Designing an antibody Fv against an S4 domain protein

A histidine sits in a loop just past a helix, with charged and nonpolar residues close by. It marks our site on the RNA-binding S4 domain-containing protein of Fertoeibacter niger. Every structure and binding effect here comes from computation, not experiment.

Target: MRARREPVPSPRPLIRLDKWLVQARFVKTRSLAAELVDSGHVRVNGQRSAKPAQAVGPGDVLVFPQGNRIRMVRITGVALRRGSASDALALYLDLDAQVAVAEDVPPIAPPDG

Starting Fv: VH: QVQLVQSGAEVKKPGSSVKVSCKASGGTSKHISTSWVRQAPGQGLEWMGWILQFLGAANYAQKFQGRVIITADESSNTAYMELNSLKSEDTAVYYCAKEGRSSDSDSDSDEFIGFAIWGQGTMVTVSS VL: DIVLTQTPLSLPVSLGDQASISCRSSQSLLFNNVFDDLHWYLQKPGQSPKLLIYKVSNRASGVPDRFSGSGSGTDFTLKISRVEAEDLGVYFCSQQVSPTLITFGAGTKLELK

Predicted structure:
Amino acid sequence: MRARREPVPSPRPLIRLDKWLVQARFVKTRSLAAELVDSGHVRVNGQRSAKPAQAVGPGDVLVFPQGNRIRMVRITGVALRRGSASDALALYLDLDAQVAVAEDVPPIAPPDG
Amino acid sequence: QVQLVQSGAEVKKPGSSVKVSCKASGGTSKHISTSWVRQAPGQGLEWMGWILQFLGAANYAQKFQGRVIITADESSNTAYMELNSLKSEDTAVYYCAKEGRSSDSDSDSDEFIGFAIWGQGTMVTVSS
Amino acid sequence: DIVLTQTPLSLPVSLGDQASISCRSSQSLLFNNVFDDLHWYLQKPGQSPKLLIYKVSNRASGVPDRFSGSGSGTDFTLKISRVEAEDLGVYFCSQQVSPTLITFGAGTKLELK
């Protein structure tokens, strides 16, 4: 492959973590999403978040509980508002958290931002 | 300051079940998850699972999957751990625990600091 | 599975000695610049565990400054500069790299010679 000088550098769109969780339909309301983040059980790129307003965007990897599952997703988009269920699926790539007790989750590099 | 008070000691027969309670008092929303940890006599600590009380969402260590049920009653601020199909090797002290926050100790930072709050423990003895 | 191996399993001391306890992780606890959710607990005889050190090197509230923690990645150390009688008991390290993966070391018993 011929080396390109650099990846396409552009400011990625950012949104509050609590809002993104609602837009992606992982949590029903902003207040529940804020409580989930404040509980310390949402990780952004491996780090536990304590801040519902933490800025996230495409490339970030989130790990969090949903029901009795642990979800691992990569953000691929943000929206201006909550859309349909199919619109929500376009906002992330499911990394398939087959990690109930496993440590096999590969390290996820931070985005180039 | 959050305090955790657990139900009293129990003696059980193999094959039966036990349900241990953990009542929180003085707590705030900052201590909303509860974990269960056990310790067999002369042995180390073993994490069993946790629950997010506001969502009723529980997760379990693989070793206990299928035998443990962790629940919570938000109206009484009480979490429960039920262990089924008891065996003699389940004889242990069972603890509930909650994580603390660095902001609880007059810090400007707000980080999660591990299990800062523990119940007194509940001895469960499984014998014939 | 992240296994924490503590050494020694038993550490006989005289009061006033310096004590050093090792915790070695089977995998690096670094993830995306997040520095190590490795914690240390002391369990005195007949008592519940008590948090001593969080995130490698931070003393919990009320913990004397004779306790210090250090390390990174896979190798971590708890030091007690001058052992006092109230320091006797079993020391555990723990890790929480993932919400569903909390493990403890087997413990190090600090006891009088």

Binder residues carry HC (heavy chain) or LC (light chain), and all others belong to the target. Numbering runs sequentially along each chain. Initially, HC covers the helix around D38, the histidine H41 and the stretch from P65 to I70, while LC mainly meets the loop from R43 to Q47.

1. For HC S to D at position 109, which way does binding move?

Result: Upward; predicted binding improves, and this candidate becomes the current lead. Neither side chain holds a lasting target contact from this CDR-H3 position, and LC N32 loses its hydrogen bond to the N45 backbone. The contacts at this stage do not explain the gain.

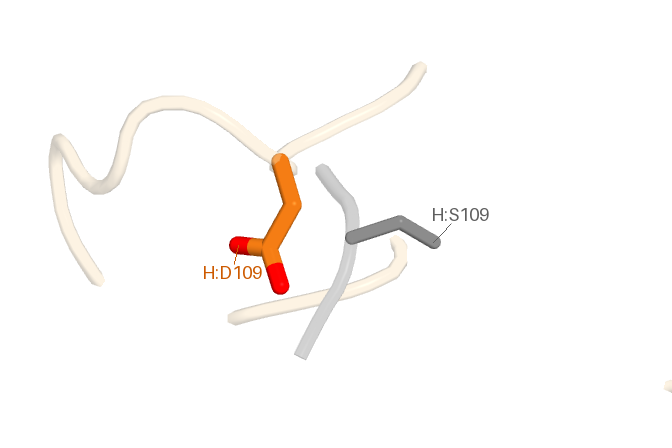
HC S to D at position 109, old side chain gray and new orange, with no target residue (blue in close-ups) near enough to draw. The close-ups each come from a single predicted structure, whose polar contacts are dashed; some don't hold up in repeat predictions, and the text doesn't count them.

2. HC H to K at position 31, with HC F to R at position 112: keep, cut, or indifferent?

Result: Cut; modelled binding worsens sharply. In the current lead, HC H31 in CDR-H1 rests against D38, and HC F112 in CDR-H3 lies across D38, S39, G40, R48 and A50. The candidate cannot be placed reliably. Replacing a ring with a positive charge beside R48 may be costly, but the mutations are not tested apart.

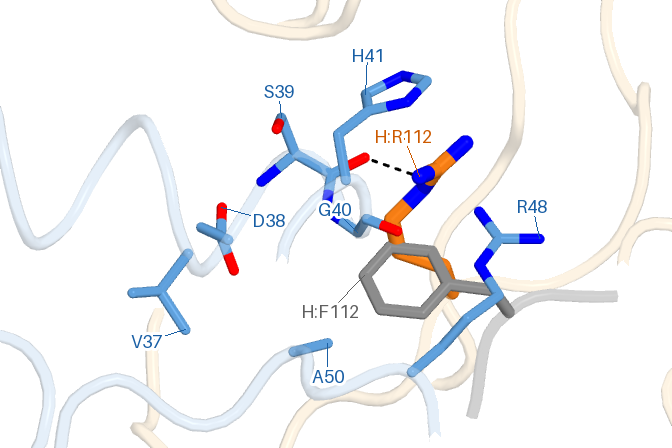
HC F to R at position 112, with target D38, S39, G40, R48 and A50.

3. Should we prioritize HC S to L at position 33, with LC F to Y at position 35?

Result: No; expected binding falls steeply. The small HC S33 in CDR-H1 hydrogen-bonds to H41 and nestles against it, whereas LC F35 in CDR-L1 only grazes Q47. No dependable complex emerges for the candidate. Leucine's bulk and missing hydroxyl make it the likelier culprit, though that is an inference.

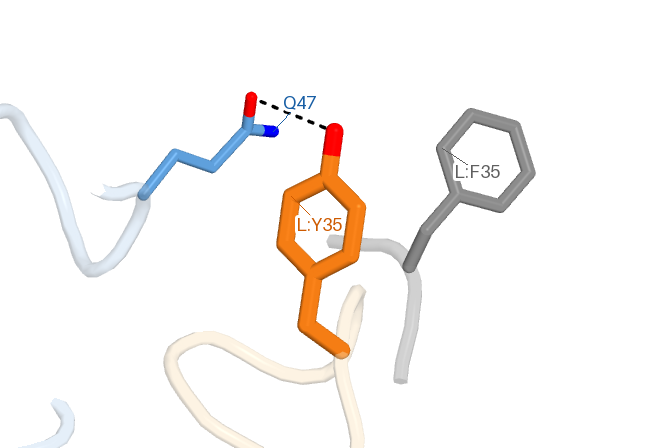
LC F to Y at position 35, with target Q47.

4. In which direction does HC A to T at position 58 take binding?

Result: Upward; computed binding improves, and the mutation is carried forward. In CDR-H2, a backbone hydrogen bond to N68 gives way to one joining the backbones of HC T58 and G67. The Fv shifts, bringing HC L55 against L36 and LC P99 against R43, while LC D37 loses its salt bridge with R43. Branched threonine may favor a backbone shape that suits this loop.

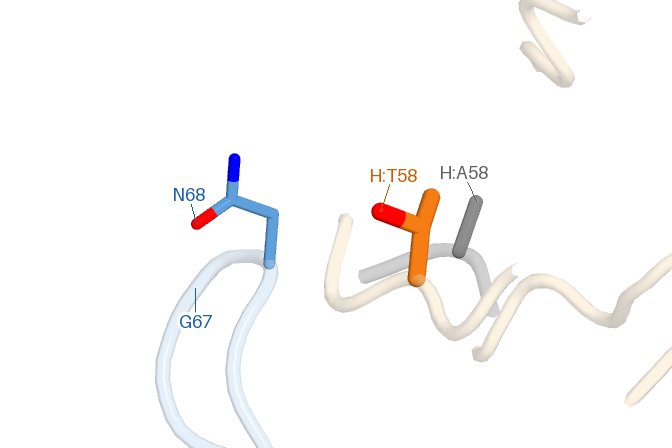
HC A to T at position 58, with target G67 and N68.

5. What is your call on HC S to I at position 33, with HC F to Y at position 54?

Result: Cut; predicted binding is far weaker. Beforehand, HC S33 hydrogen-bonds to H41, and HC F54 in CDR-H2 leans on helix residues L32 and E35. Afterward, the placement is too uncertain to read. A bulky nonpolar group facing H41 is again suspect, although the tyrosine may contribute.

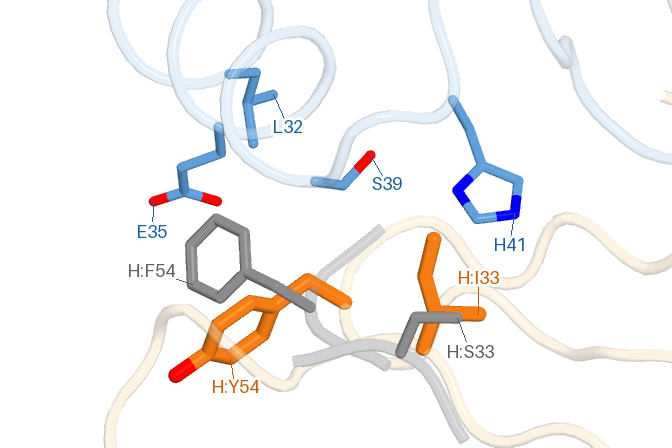
HC S to I at position 33 and F to Y at position 54, with target L32, E35, S39 and H41.

6. Would you prioritize a candidate with HC mutations H to S at position 31, I to L at position 32, R to K at position 101 and F to Y at position 112?

Result: Yes; modelled binding rises, and all four enter the current lead. HC H31 has no stable contact by now, whereas HC S31 touches E35 and hydrogen-bonds to D38. HC Y112 keeps the ring's packing and adds hydrogen bonds to the D38 and G40 backbone. HC K101 retains the D38 salt bridge, here without arginine's bond to that residue's backbone. HC L32 only brushes S39, where isoleucine sits against E35 and S39. The new hydrogen bonds near the helix end plausibly help, but no single mutation can claim the gain.

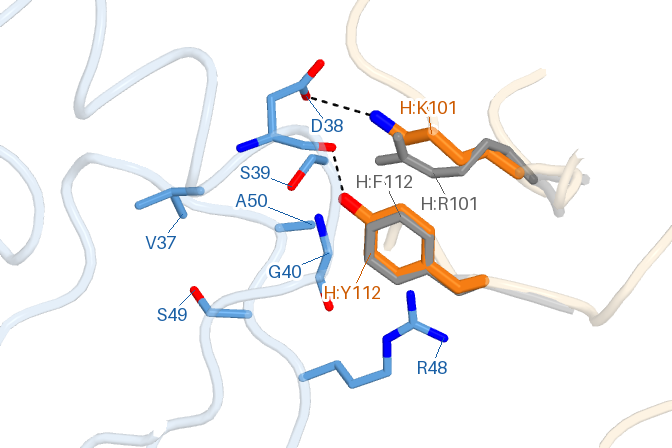
HC F to Y at position 112 and R to K at position 101, with target D38, S39, G40, R48 and A50.

7. Where does binding go with HC L to R at position 52, HC T to V at position 58, and LC F to Y at positions 31 and 35?

Result: Downward; computed binding deteriorates greatly. In the current lead, HC L52 covers S39 and H41, HC T58 bonds to the G67 backbone, LC F31 lies on N45 and G46, and LC F35 has no regular partner. The candidate finds no trustworthy arrangement. Charged arginine may fit poorly against H41, but the effects cannot be separated.

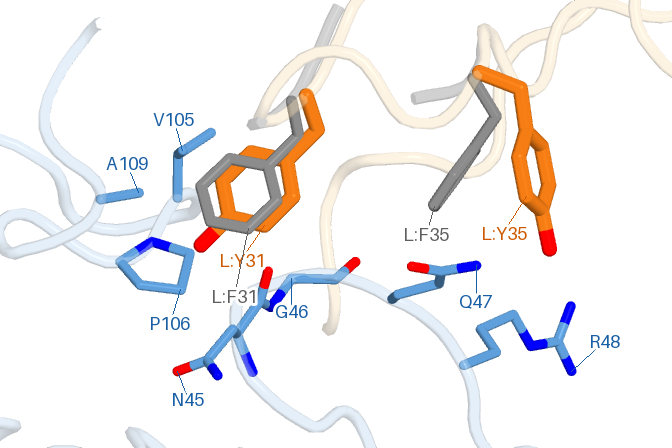
LC F to Y at positions 31 and 35, overlaid on the earlier pose, with target N45, G46, Q47 and R48.

8. LC F to V at position 31, with LC Q to M at position 96: keep, cut, or indifferent?

Result: Keep; predicted binding improves, making this the current lead. In CDR-L1, the smaller LC V31 meets G46 and Q47 instead of N45 and G46. The Fv resettles, and LC N32 gains a hydrogen bond to Q47. In CDR-L3, LC M96 preserves the backbone hydrogen bond to R43. A closer fit around Q47 may be the benefit, and either mutation could produce it.

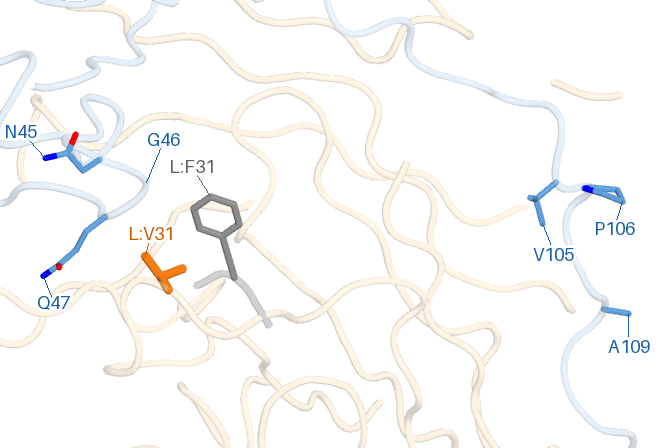
LC F to V at position 31, with target N45, G46 and Q47.

9. Does HC L to V at position 55 deserve priority?

Result: No; expected binding falls a long way. Both side chains reach from CDR-H2 to target L32 and L36, but the pose changes: HC F54 leaves L36, and HC A57 meets P65. Shorter valine perhaps reaches this nonpolar patch only by disturbing its neighbor's fit.

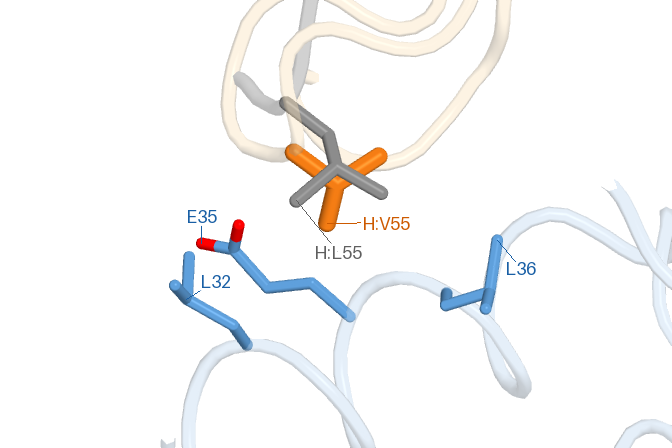
HC L to V at position 55, with target L32, E35 and L36.

10. For HC S to N at position 33, which way does binding move?

Result: Downward; modelled binding deteriorates severely. Serine's hydrogen bond and packing with H41 vanish, and asparagine finds no lasting replacement. As the Fv moves, HC S31 loses its bond to D38, although HC F54 meets S39 and HC K101 settles against D38. Since even a polar substitute fares badly, small size probably matters here.

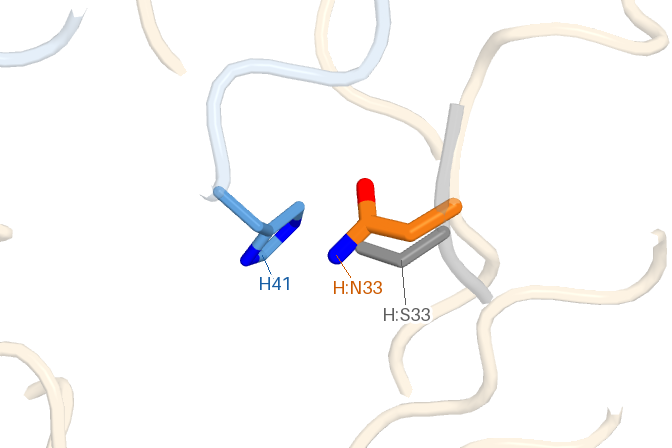
HC S to N at position 33, with target H41.

11. What is your call on LC V to L at position 97?

Result: Cut; computed binding is much worse. The backbone hydrogen bond from this CDR-L3 position to R43 survives, while the pose shifts and HC D108 comes against K51. These contacts leave the loss unexplained.

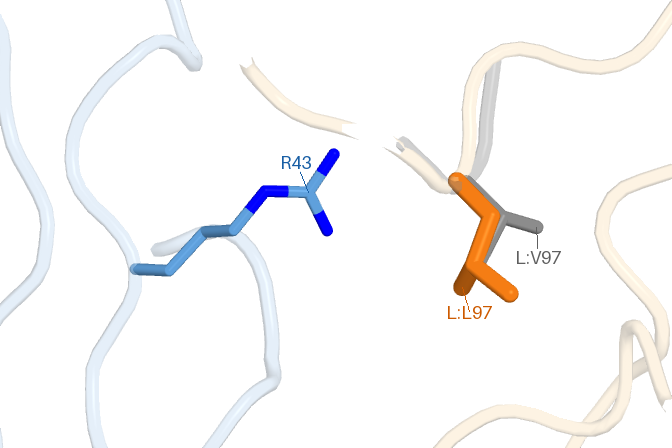
LC V to L at position 97, with target R43 and the old binder overlaid on the new pose.

12. Should we prioritize HC S to Y at position 103?

Result: No particular reason; predicted binding is about unchanged, so the current lead stands. Although the pose moves, neither residue engages the target consistently. This part of CDR-H3 seems to have room for a ring but no partner for it.

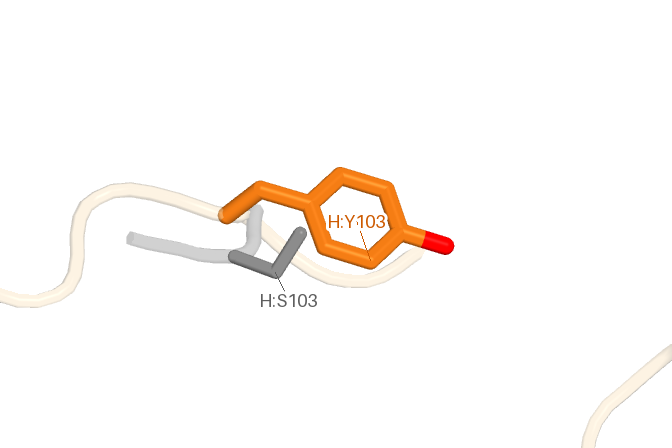
HC S to Y at position 103, with no target residue near enough to draw.

13. In which direction does LC V to S at position 34 take binding?

Result: Downward; expected binding deteriorates sharply. This CDR-L1 valine has no persistent target contact in the current lead, and serine merely skims Q47 in an altered pose. Direct contacts offer little explanation, though valine may help shape its own loop.

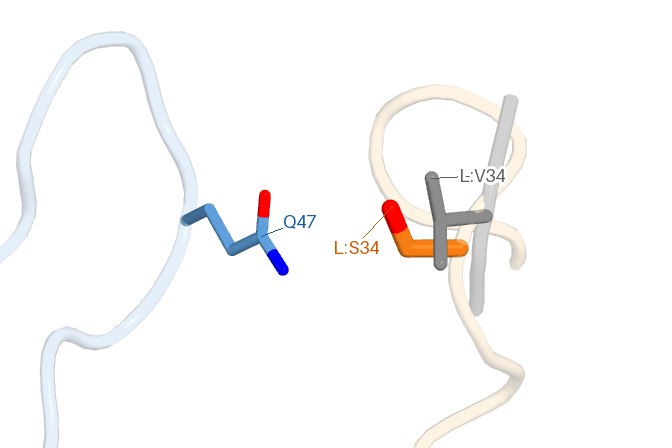
LC V to S at position 34, with target Q47.

14. HC S to L at position 31: keep, cut, or indifferent?

Result: Cut; modelled binding worsens greatly. The hydrogen bond to D38 is exchanged for packing against E35, and the Fv shifts. This acidic face of the helix probably suits a small hydroxyl better than a larger hydrocarbon.

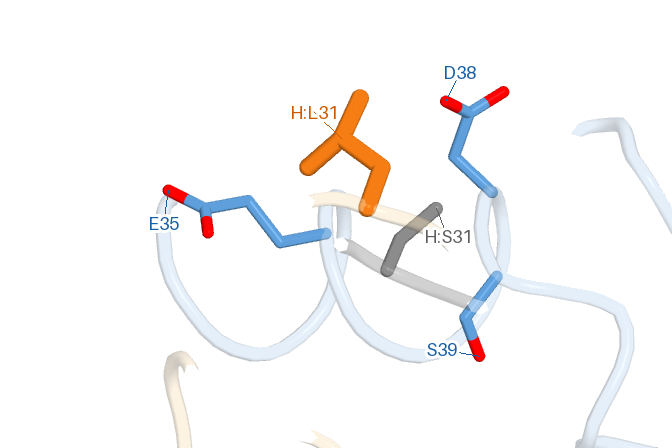
HC S to L at position 31, with target E35, D38 and S39.

15. Would you prioritize HC N to D at position 59?

Result: No; predicted binding falls steeply. The CDR-H2 asparagine rests on I70, while the aspartate candidate yields no credible placement. The two are nearly the same size, so the likely cost is putting a charge against a nonpolar side chain.

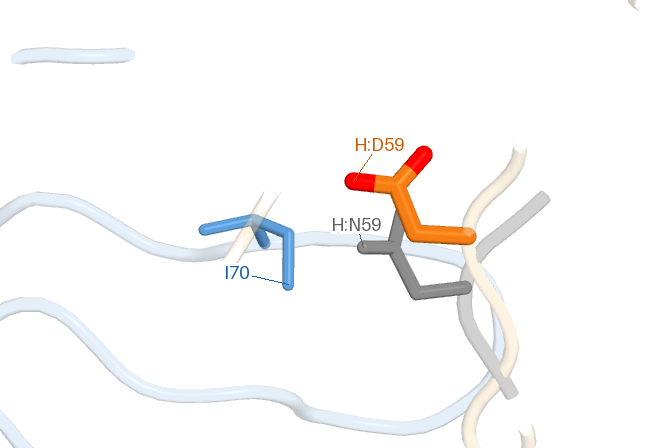
HC N to D at position 59, with target I70.

The best design is candidate 8, predicted to bind far better than the start. It carries HC S31, HC L32, HC T58, HC K101, HC D109, HC Y112, LC V31 and LC M96.

Final Fv: VH: QVQLVQSGAEVKKPGSSVKVSCKASGGTSKSLSTSWVRQAPGQGLEWMGWILQFLGATNYAQKFQGRVIITADESSNTAYMELNSLKSEDTAVYYCAKEGKSSDSDSDDDEYIGFAIWGQGTMVTVSS VL: DIVLTQTPLSLPVSLGDQASISCRSSQSLLVNNVFDDLHWYLQKPGQSPKLLIYKVSNRASGVPDRFSGSGSGTDFTLKISRVEAEDLGVYFCSQMVSPTLITFGAGTKLELK

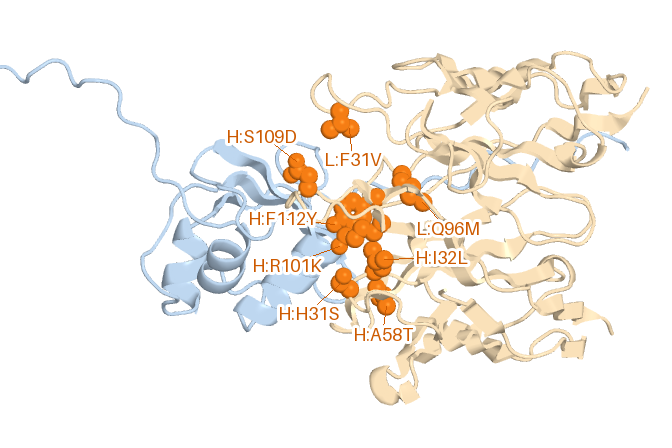
The whole final complex, target pale blue and binder pale orange, with side chains that differ from the start as orange spheres.

So what does this target want? At H41, the predictions favor the small hydroxyl of HC S33, flanked by HC W50 and HC L52. Around D38, they favor hydrogen-bond donors and a positive charge, supplied by HC S31, HC K101 and HC Y112, whose ring also reaches R48 and A50. In the final model, acidic HC E99 pairs with R48, and HC D109 with K51.

Nonpolar HC F54 and HC L55 cover the helix around L36, HC T58 meets G67 backbone to backbone, and neutral HC N59 rests on I70. LC M96 and LC V97 hold R43 through their backbones, while compact LC V31 and polar LC N32 engage Q47.

The predictions argue against enlarging HC S33, making HC S31 bulky and nonpolar, shortening HC L55 or putting a negative charge at HC N59. Less certainly, they disfavor arginine at HC positions 52 and 112. They also favor leaving LC V34 and LC V97 alone, even though the contacts do not show why.